# Reshaping a minibinder against a VapC toxin

The target is a type II toxin-antitoxin system VapC family toxin from Streptomyces.

Target sequence: MRVLLDHTCIRALAEGDDFLNGLYVEASYGHAEIVIPALSATVADRDKPGAGADILGRRFTTVADFTHAHALVAGSWRQADWRILHPAAALIVARQTGDDAALLSLDTDLYAGTGVSPLNPMSS

Starting binder sequence: DDEEEDEDREERELRRELLRRVLEAMRILARNGGGSDEEAQKEFQRAVKEFQELFRRRRRRLR

Predicted structure:
Amino acid sequence: MRVLLDHTCIRALAEGDDFLNGLYVEASYGHAEIVIPALSATVADRDKPGAGADILGRRFTTVADFTHAHALVAGSWRQADWRILHPAAALIVARQTGDDAALLSLDTDLYAGTGVSPLNPMSS
Amino acid sequence: DDEEEDEDREERELRRELLRRVLEAMRILARNGGGSDEEAQKEFQRAVKEFQELFRRRRRRLR
Repeated sequence: MRVLLDHTCIRALAEGDDFLNGLYVEASYGHAEIVIPALSATVADRDKPGAGADILGRRFTTVADFTHAHALVAGSWRQADWRILHPAAALIVARQTGDDAALLSLDTDLYAGTGVSPLNPMSS
Repeated sequence: DDEEEDEDREERELRRELLRRVLEAMRILARNGGGSDEEAQKEFQRAVKEFQELFRRRRRRLR
């Protein structure tokens, strides 16, 4: 299963979140695949300098490019926040190709209007 | 020490089982474009919390 992280999760991982760092450890054993949308790393770095560079330098993640397929999907959203365009589009495109994928976010309200419902591991 | 290695292996196996529960809940919630399944939402939150607690204890032990 592929687990996409947006900028909120990238920042939380850099800040030491137990769940996200535990997930990263399990990815190092091959039990999960963590996917980083490249533009989400950009957003994370602008929010917390170094957080994006940190995730992009890690060995046990897959960095996903922003493709023209992603651009076509994201271009259909009139009111979507720019910070979430890449992860939301990446999830939709991955599912269109039959991939078993989920998106994590600590701020799921950002995805209103995209048709994407990320999962918040911190909602209690 | 053989006992310490057995305990580490047992902890890793428990961590993997909790991860499987997390990932399965994610698959259920991702199915049909969203997480409207109340039971799967509860299981997701429970499994995440149990996984966090196990990882927090491992970090404390290794420090």

All structures and outcomes here are computed predictions, and none comes from a measurement.

## Candidate 1

With R15I, L23I and R27V, the binder ranks worse than the starting design, our first baseline. Binder I23 reaches beyond target M1 to L23, H31 and A32, but removing the arginines breaks salt bridges to target E26 and D100. In this pose, the lost charge pairs may outweigh the extra packing.

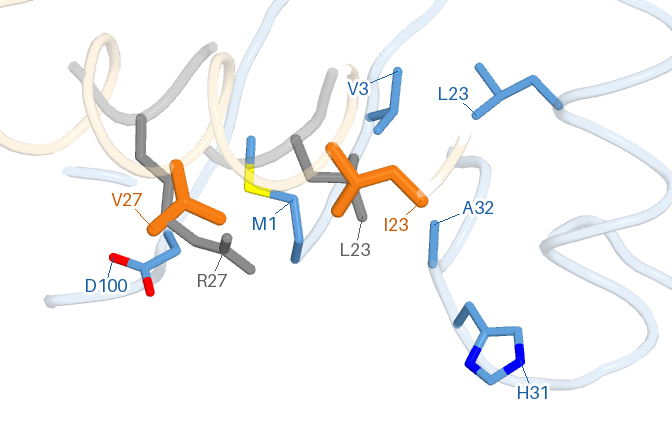
L23I and R27V near target M1, H31 and D100, with old side chains gray, new ones orange and target residues blue. Here and below, any dashes link polar atoms that lie close in one sampled model; the text goes by what most predictions agree on, which may be fewer bonds.

## Candidate 2

Together, L19F, Q52F and R56Y are predicted to weaken binding. The binder's new F19 spreads over target F19, G22, L23 and E26, while binder F51 loses target G22 and L23, suggesting that the rings compete for one surface. Binder Y56 also gives up the arginine's salt bridge to target D18.

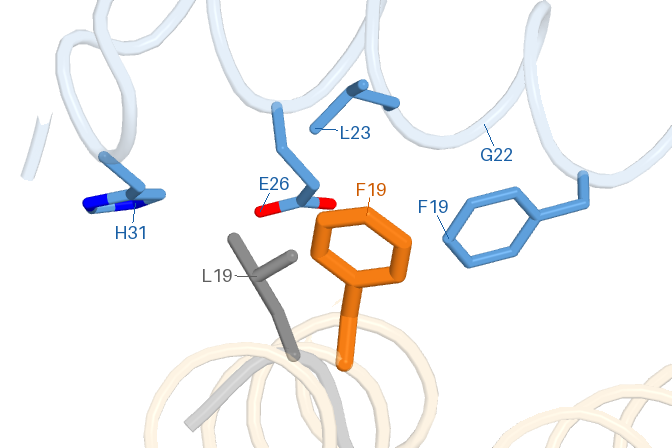
L19F beside target F19, G22, L23 and E26.

## Candidate 3

The pair F51T and F55S is predicted to be harmful. These second-helix phenylalanines cover the target helix around G22. Their small polar replacements touch only target F19 and D18, respectively, and the pose shifts. Burying less nonpolar surface is a plausible cost.

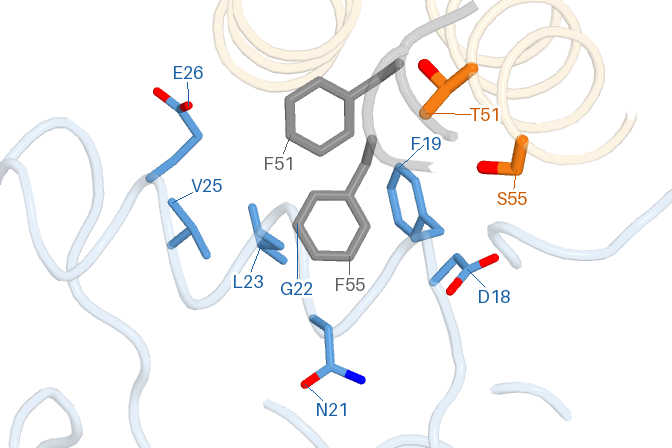
F51T and F55S opposite target D18, F19, G22 and V25.

## Candidate 4

A design carrying V48M and R56E is expected to be a far weaker binder. Binder M48 keeps valine's partners, target F19 and P121, but the charge reversal at 56 removes the bridge to target D18, and the binder moves. Either the longer side chain or an acid near an acidic patch could be responsible.

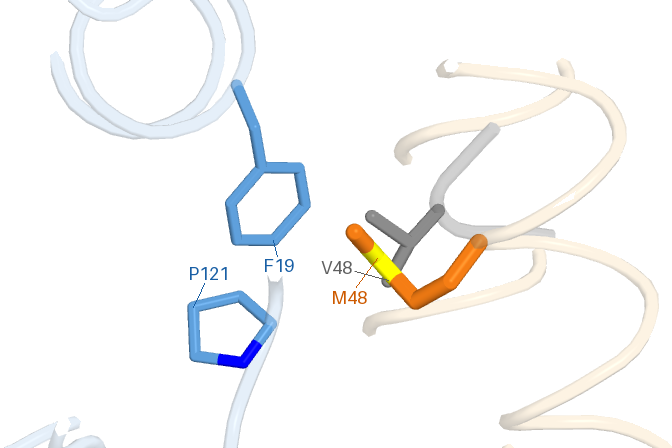
V48M with target F19 and P121.

## Candidate 5

Combining L19V, L23I and Q52Y is predicted to strengthen binding, and this becomes the baseline. In a shifted pose, binder V19 lies against target F19, G22, L23 and E26, while binder I23 extends from target M1 to L23, E26, H31 and A32. Binder Y52 adds a hydrogen bond to target D17, and binder R16 takes over from R15 in pairing with target E26.

L23I also appears in candidate 1, so its presence alone does not guarantee a gain.

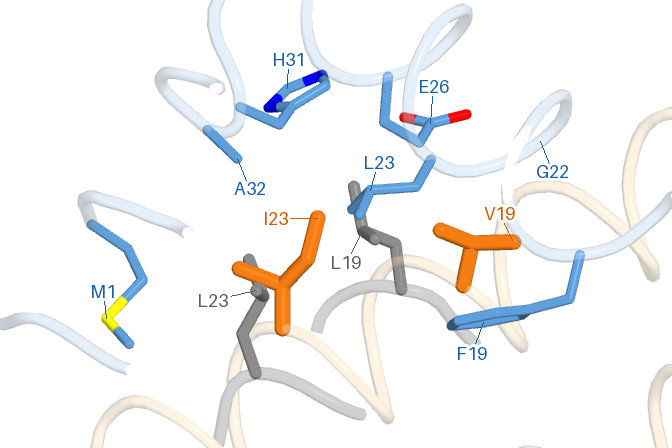
L23I and L19V among target M1, F19, E26 and H31.

## Candidate 6

The set Q45H, K49R, F51V and E53R ranks better and is carried forward. Binder H45 hydrogen-bonds to the backbone of target S123, giving up glutamine's bond to target N120. Binder V51 keeps target F19 but leaves D18, which binder Y52 now touches. Binder R49 only grazes target S124, and R53 has no lasting partner. Perhaps the smaller valine lets the tyrosine settle, though no change is isolated.

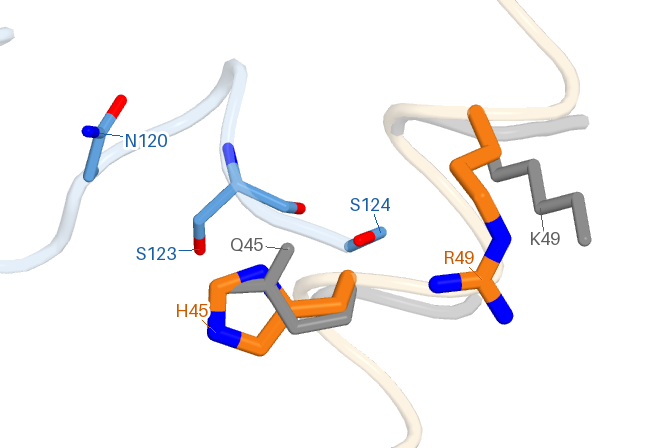
Q45H and K49R near target N120, S123 and S124.

## Candidate 7

As a group, R27A, E43A, A47T and R57E are predicted to be harmless but bring no gain, so the baseline stays. Binder A27 still touches target M1, and the other three positions lack stable contacts before and after. Binder R27 no longer bridges to target D100 in this baseline, which may explain the tolerance.

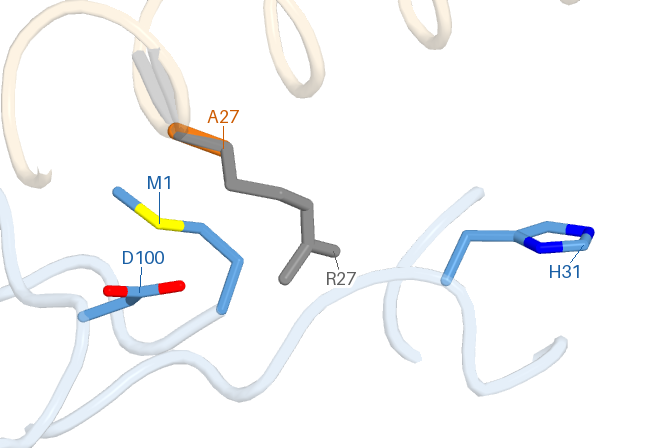
R27A beside target M1, H31 and D100.

## Candidate 8

V19L, R31L and F44W are predicted to weaken binding greatly. No reliable pose emerges, so we can reason only from the baseline. There, binder F44 rests on target L104, L119 and P121, and binder R31 pairs with target D100. An oversized ring or the missing charge could each contribute.

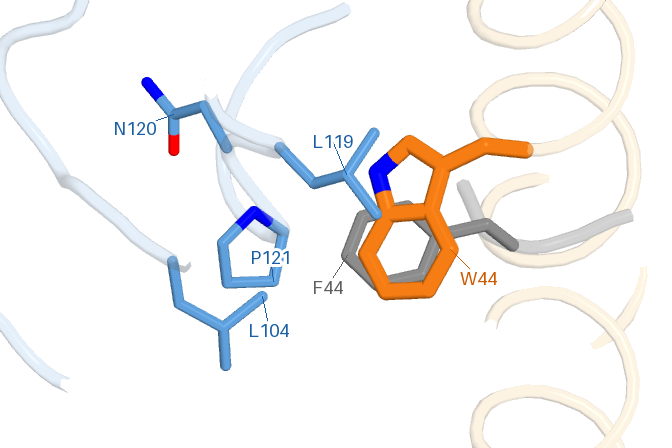
F44W with target L104, L119 and P121.

## Candidate 9

With V19Y, V48F, Y52N and F55Y, the design ranks far worse. The new tyrosines hydrogen-bond to the target backbone, and binder F48 reaches target M122. However, binder N52 abandons target D17, D18 and F19, and binder R20 loses its bridge to target E26. New hydrogen bonds apparently need not repay the contacts given up.

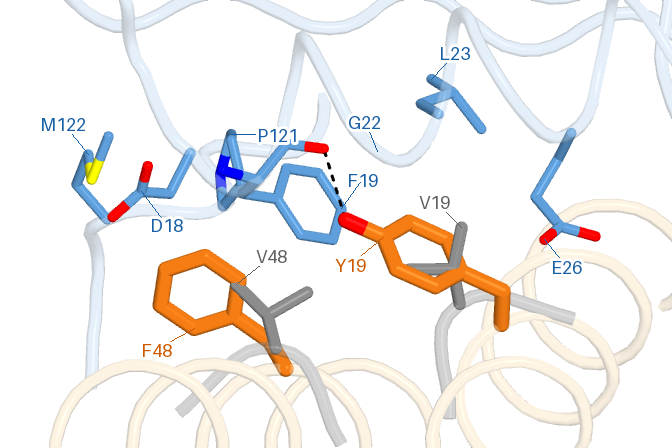
V19Y and V48F near target F19, E26, P121 and M122.

## Candidate 10

Introducing F44M, F55Y and R59P is predicted to be harmful. Binder M44 retains only L119 of the target's nonpolar patch, while binder Y55 stays against target D18. Proline at 59 removes a salt bridge to that aspartate and, lacking a backbone NH, may also disturb the binder's helix.

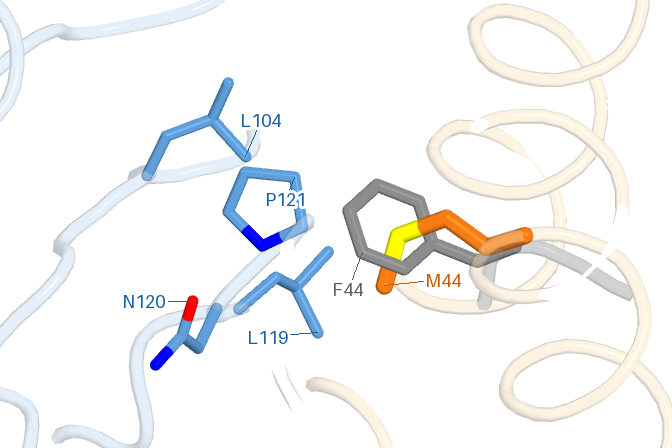
F44M beside target L104, L119 and P121.

## Candidate 11

R16V with R31K is expected to make a weaker binder. Binder V16 still touches target E26 but loses the salt bridge and the contact with target Y29. Binder K31 stays beside target D100 without bridging to it. Keeping a positive charge evidently does not ensure the same pairing.

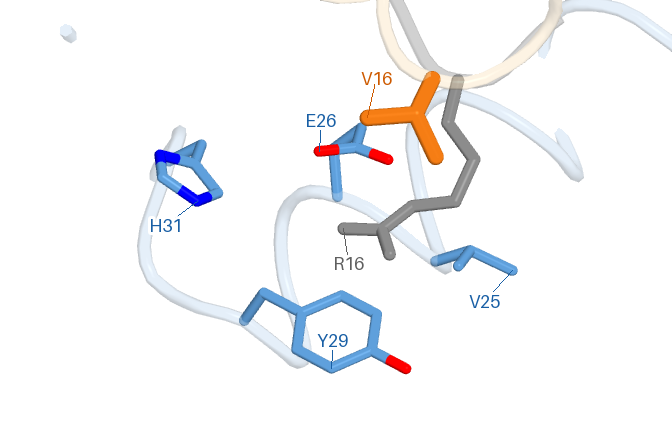
R16V near target E26 and Y29.

## Candidate 12

The combination of R16T, I23A and A30M ranks far worse, and its placement on the target is uncertain. Judging from the baseline, alanine probably cannot fill binder I23's space among target M1, L23, H31 and A32. Threonine cannot form a salt bridge with target E26, and methionine may crowd binder A30's site by target D100.

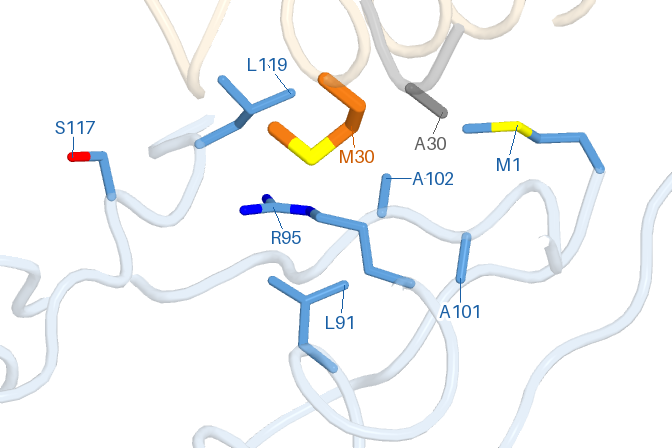
A30M among target M1, R95, A101 and L119.

## Candidate 13

D2L, D6E and R16H leave the ranking about level and are not kept. Binder positions 2 and 6 make no lasting target contact. Binder H16 still lies against target E26 and Y29, with a hydrogen bond replacing the salt bridge. A polar partner for target E26 may therefore be enough here.

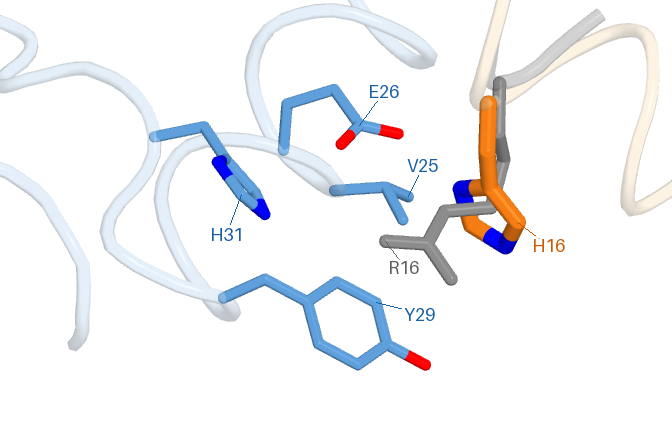
R16H beside target E26 and Y29.

## Candidate 14

Making H45Q, R49K and R59G is predicted to weaken binding. The first two restore starting residues near the target's C-terminus, with binder Q45 bonding to the backbone of target N120 instead of S123. Binder G59 loses the bridge to target D18, a plausible cost shared with candidate 10.

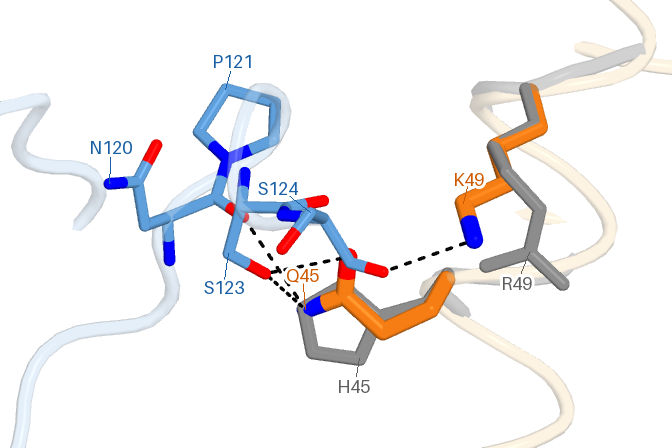
H45Q and R49K near target N120, S123 and S124.

## Candidate 15

Taken together, A30L, Y52F and R59A are predicted to be very harmful. There is no dependable pose to inspect. Still, phenylalanine lacks the hydroxyl that binder Y52 can offer target D17, and alanine cannot pair with target D18. Added bulk at binder position 30 may matter too.

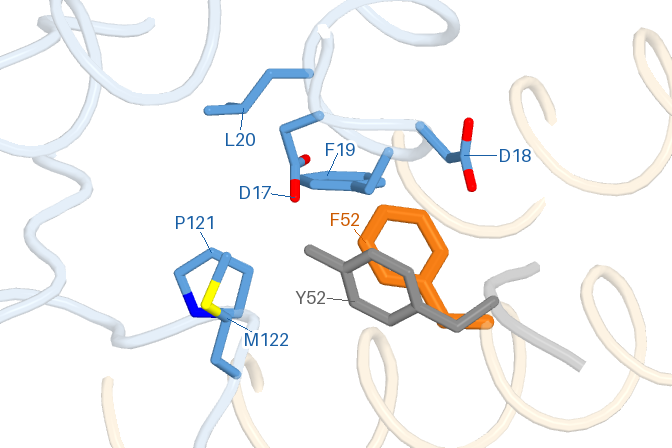
Y52F, overlaid on the baseline pose, near target D17, D18 and F19.

## Candidate 16

The design with I23L, M26I, R27E and R31W is expected to be a far weaker binder. Binder L23 loses target M1 and E26, while binder I26 gains target M1 but loses V3, A102 and L104. Binder E27 puts a like charge near target D100 just as W31 removes the bridge to it. Both shape and charge seem to fit less well.

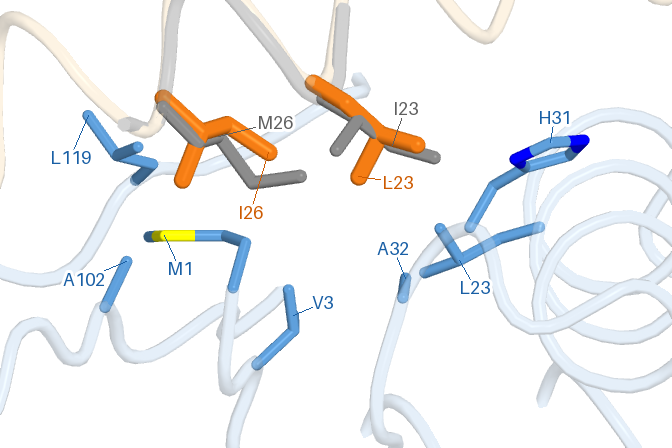
I23L and M26I among target M1, V3, A102 and L119.

## Candidate 17

R27Q, V48F and Y52R rank far worse than the baseline. Binder Q27 hydrogen-bonds to target D100, and binder R52 bridges to target D17 but loses the tyrosine's packing. Binder F44 comes away from target L104 and P121, possibly displaced by the larger F48 one helical turn along.

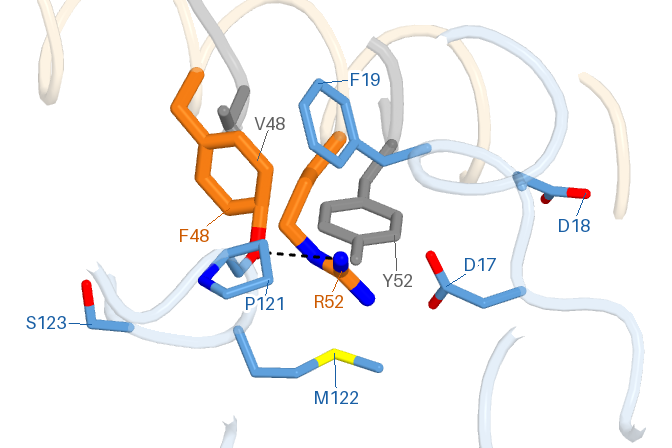
Y52R and V48F near target D17, F19 and P121.

## Candidate 18

The pair R15I and V22A is predicted to be helpful, and both changes join the baseline. Binder A22 still touches target F19, which binder V19 and F44 now also reach, perhaps because alanine leaves more room. Binder position 15 has no stable partner before or after, so R15I no longer costs the salt bridge it does in candidate 1.

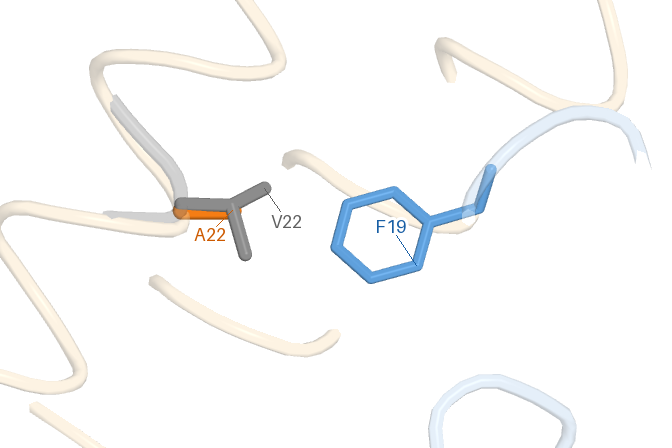
V22A beside target F19.

## Candidate 19

With H45T, V48W, F55N and R59K, binding is predicted to weaken, and the baseline stands. Binder N55 and K59 preserve the contacts with target D18, and binder T45 only brushes target P121. Binder W48 reaches target L106, but binder F44 loses target F19 and binder I23 loses target H31. Crowding at 48 is again a possible cause.

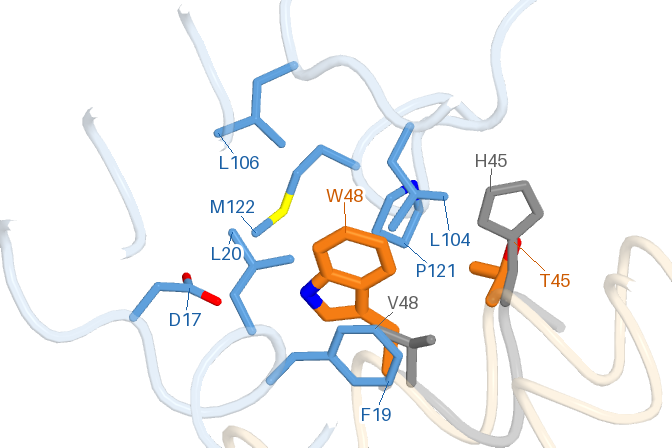
V48W and H45T near target F19, L106 and P121.

## What the target wants

The best design is candidate 18, which ranks far better than the start and has a confidently predicted interface. It carries R15I, L19V, V22A, L23I, Q45H, K49R, F51V, Q52Y and E53R.

Final binder sequence: DDEEEDEDREERELIRELVRRAIEAMRILARNGGGSDEEAQKEFHRAVREVYRLFRRRRRRLR

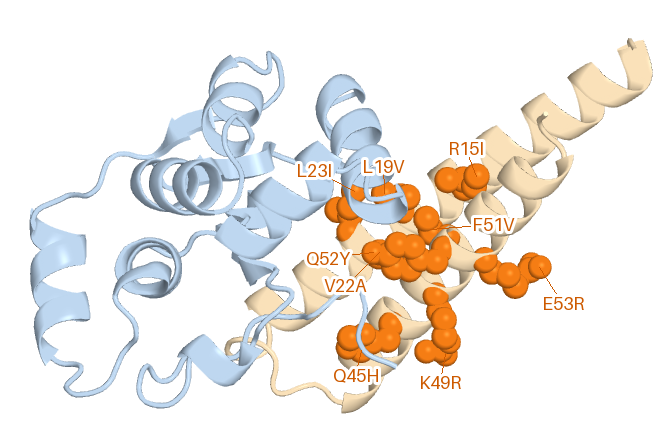
The final complex, with the target pale blue, the binder pale orange and changed side chains as orange spheres.

The predictions favor a nonpolar center with closely matched side chains, although grouped changes make each preference an inference. Binder I23 fits among target M1, L23, H31 and A32, while binder M26 and F44 cover the patch around target L104 and L119. Compact residues at binder positions 19, 22, 48 and 51 surround target F19.

Around this center, the predictions favor polar or positive partners for the target's acids. Binder Y52 meets target D17, binder R59 meets target D18, binder R16 and R20 meet target E26, and binder R31 meets target D100. Histidine appears tolerable at binder position 16.

They argue against aromatic rings at binder position 19, larger residues at 30 or 48, replacing F44, stripping the acids of their partners, and placing negative charges near target D18 or D100.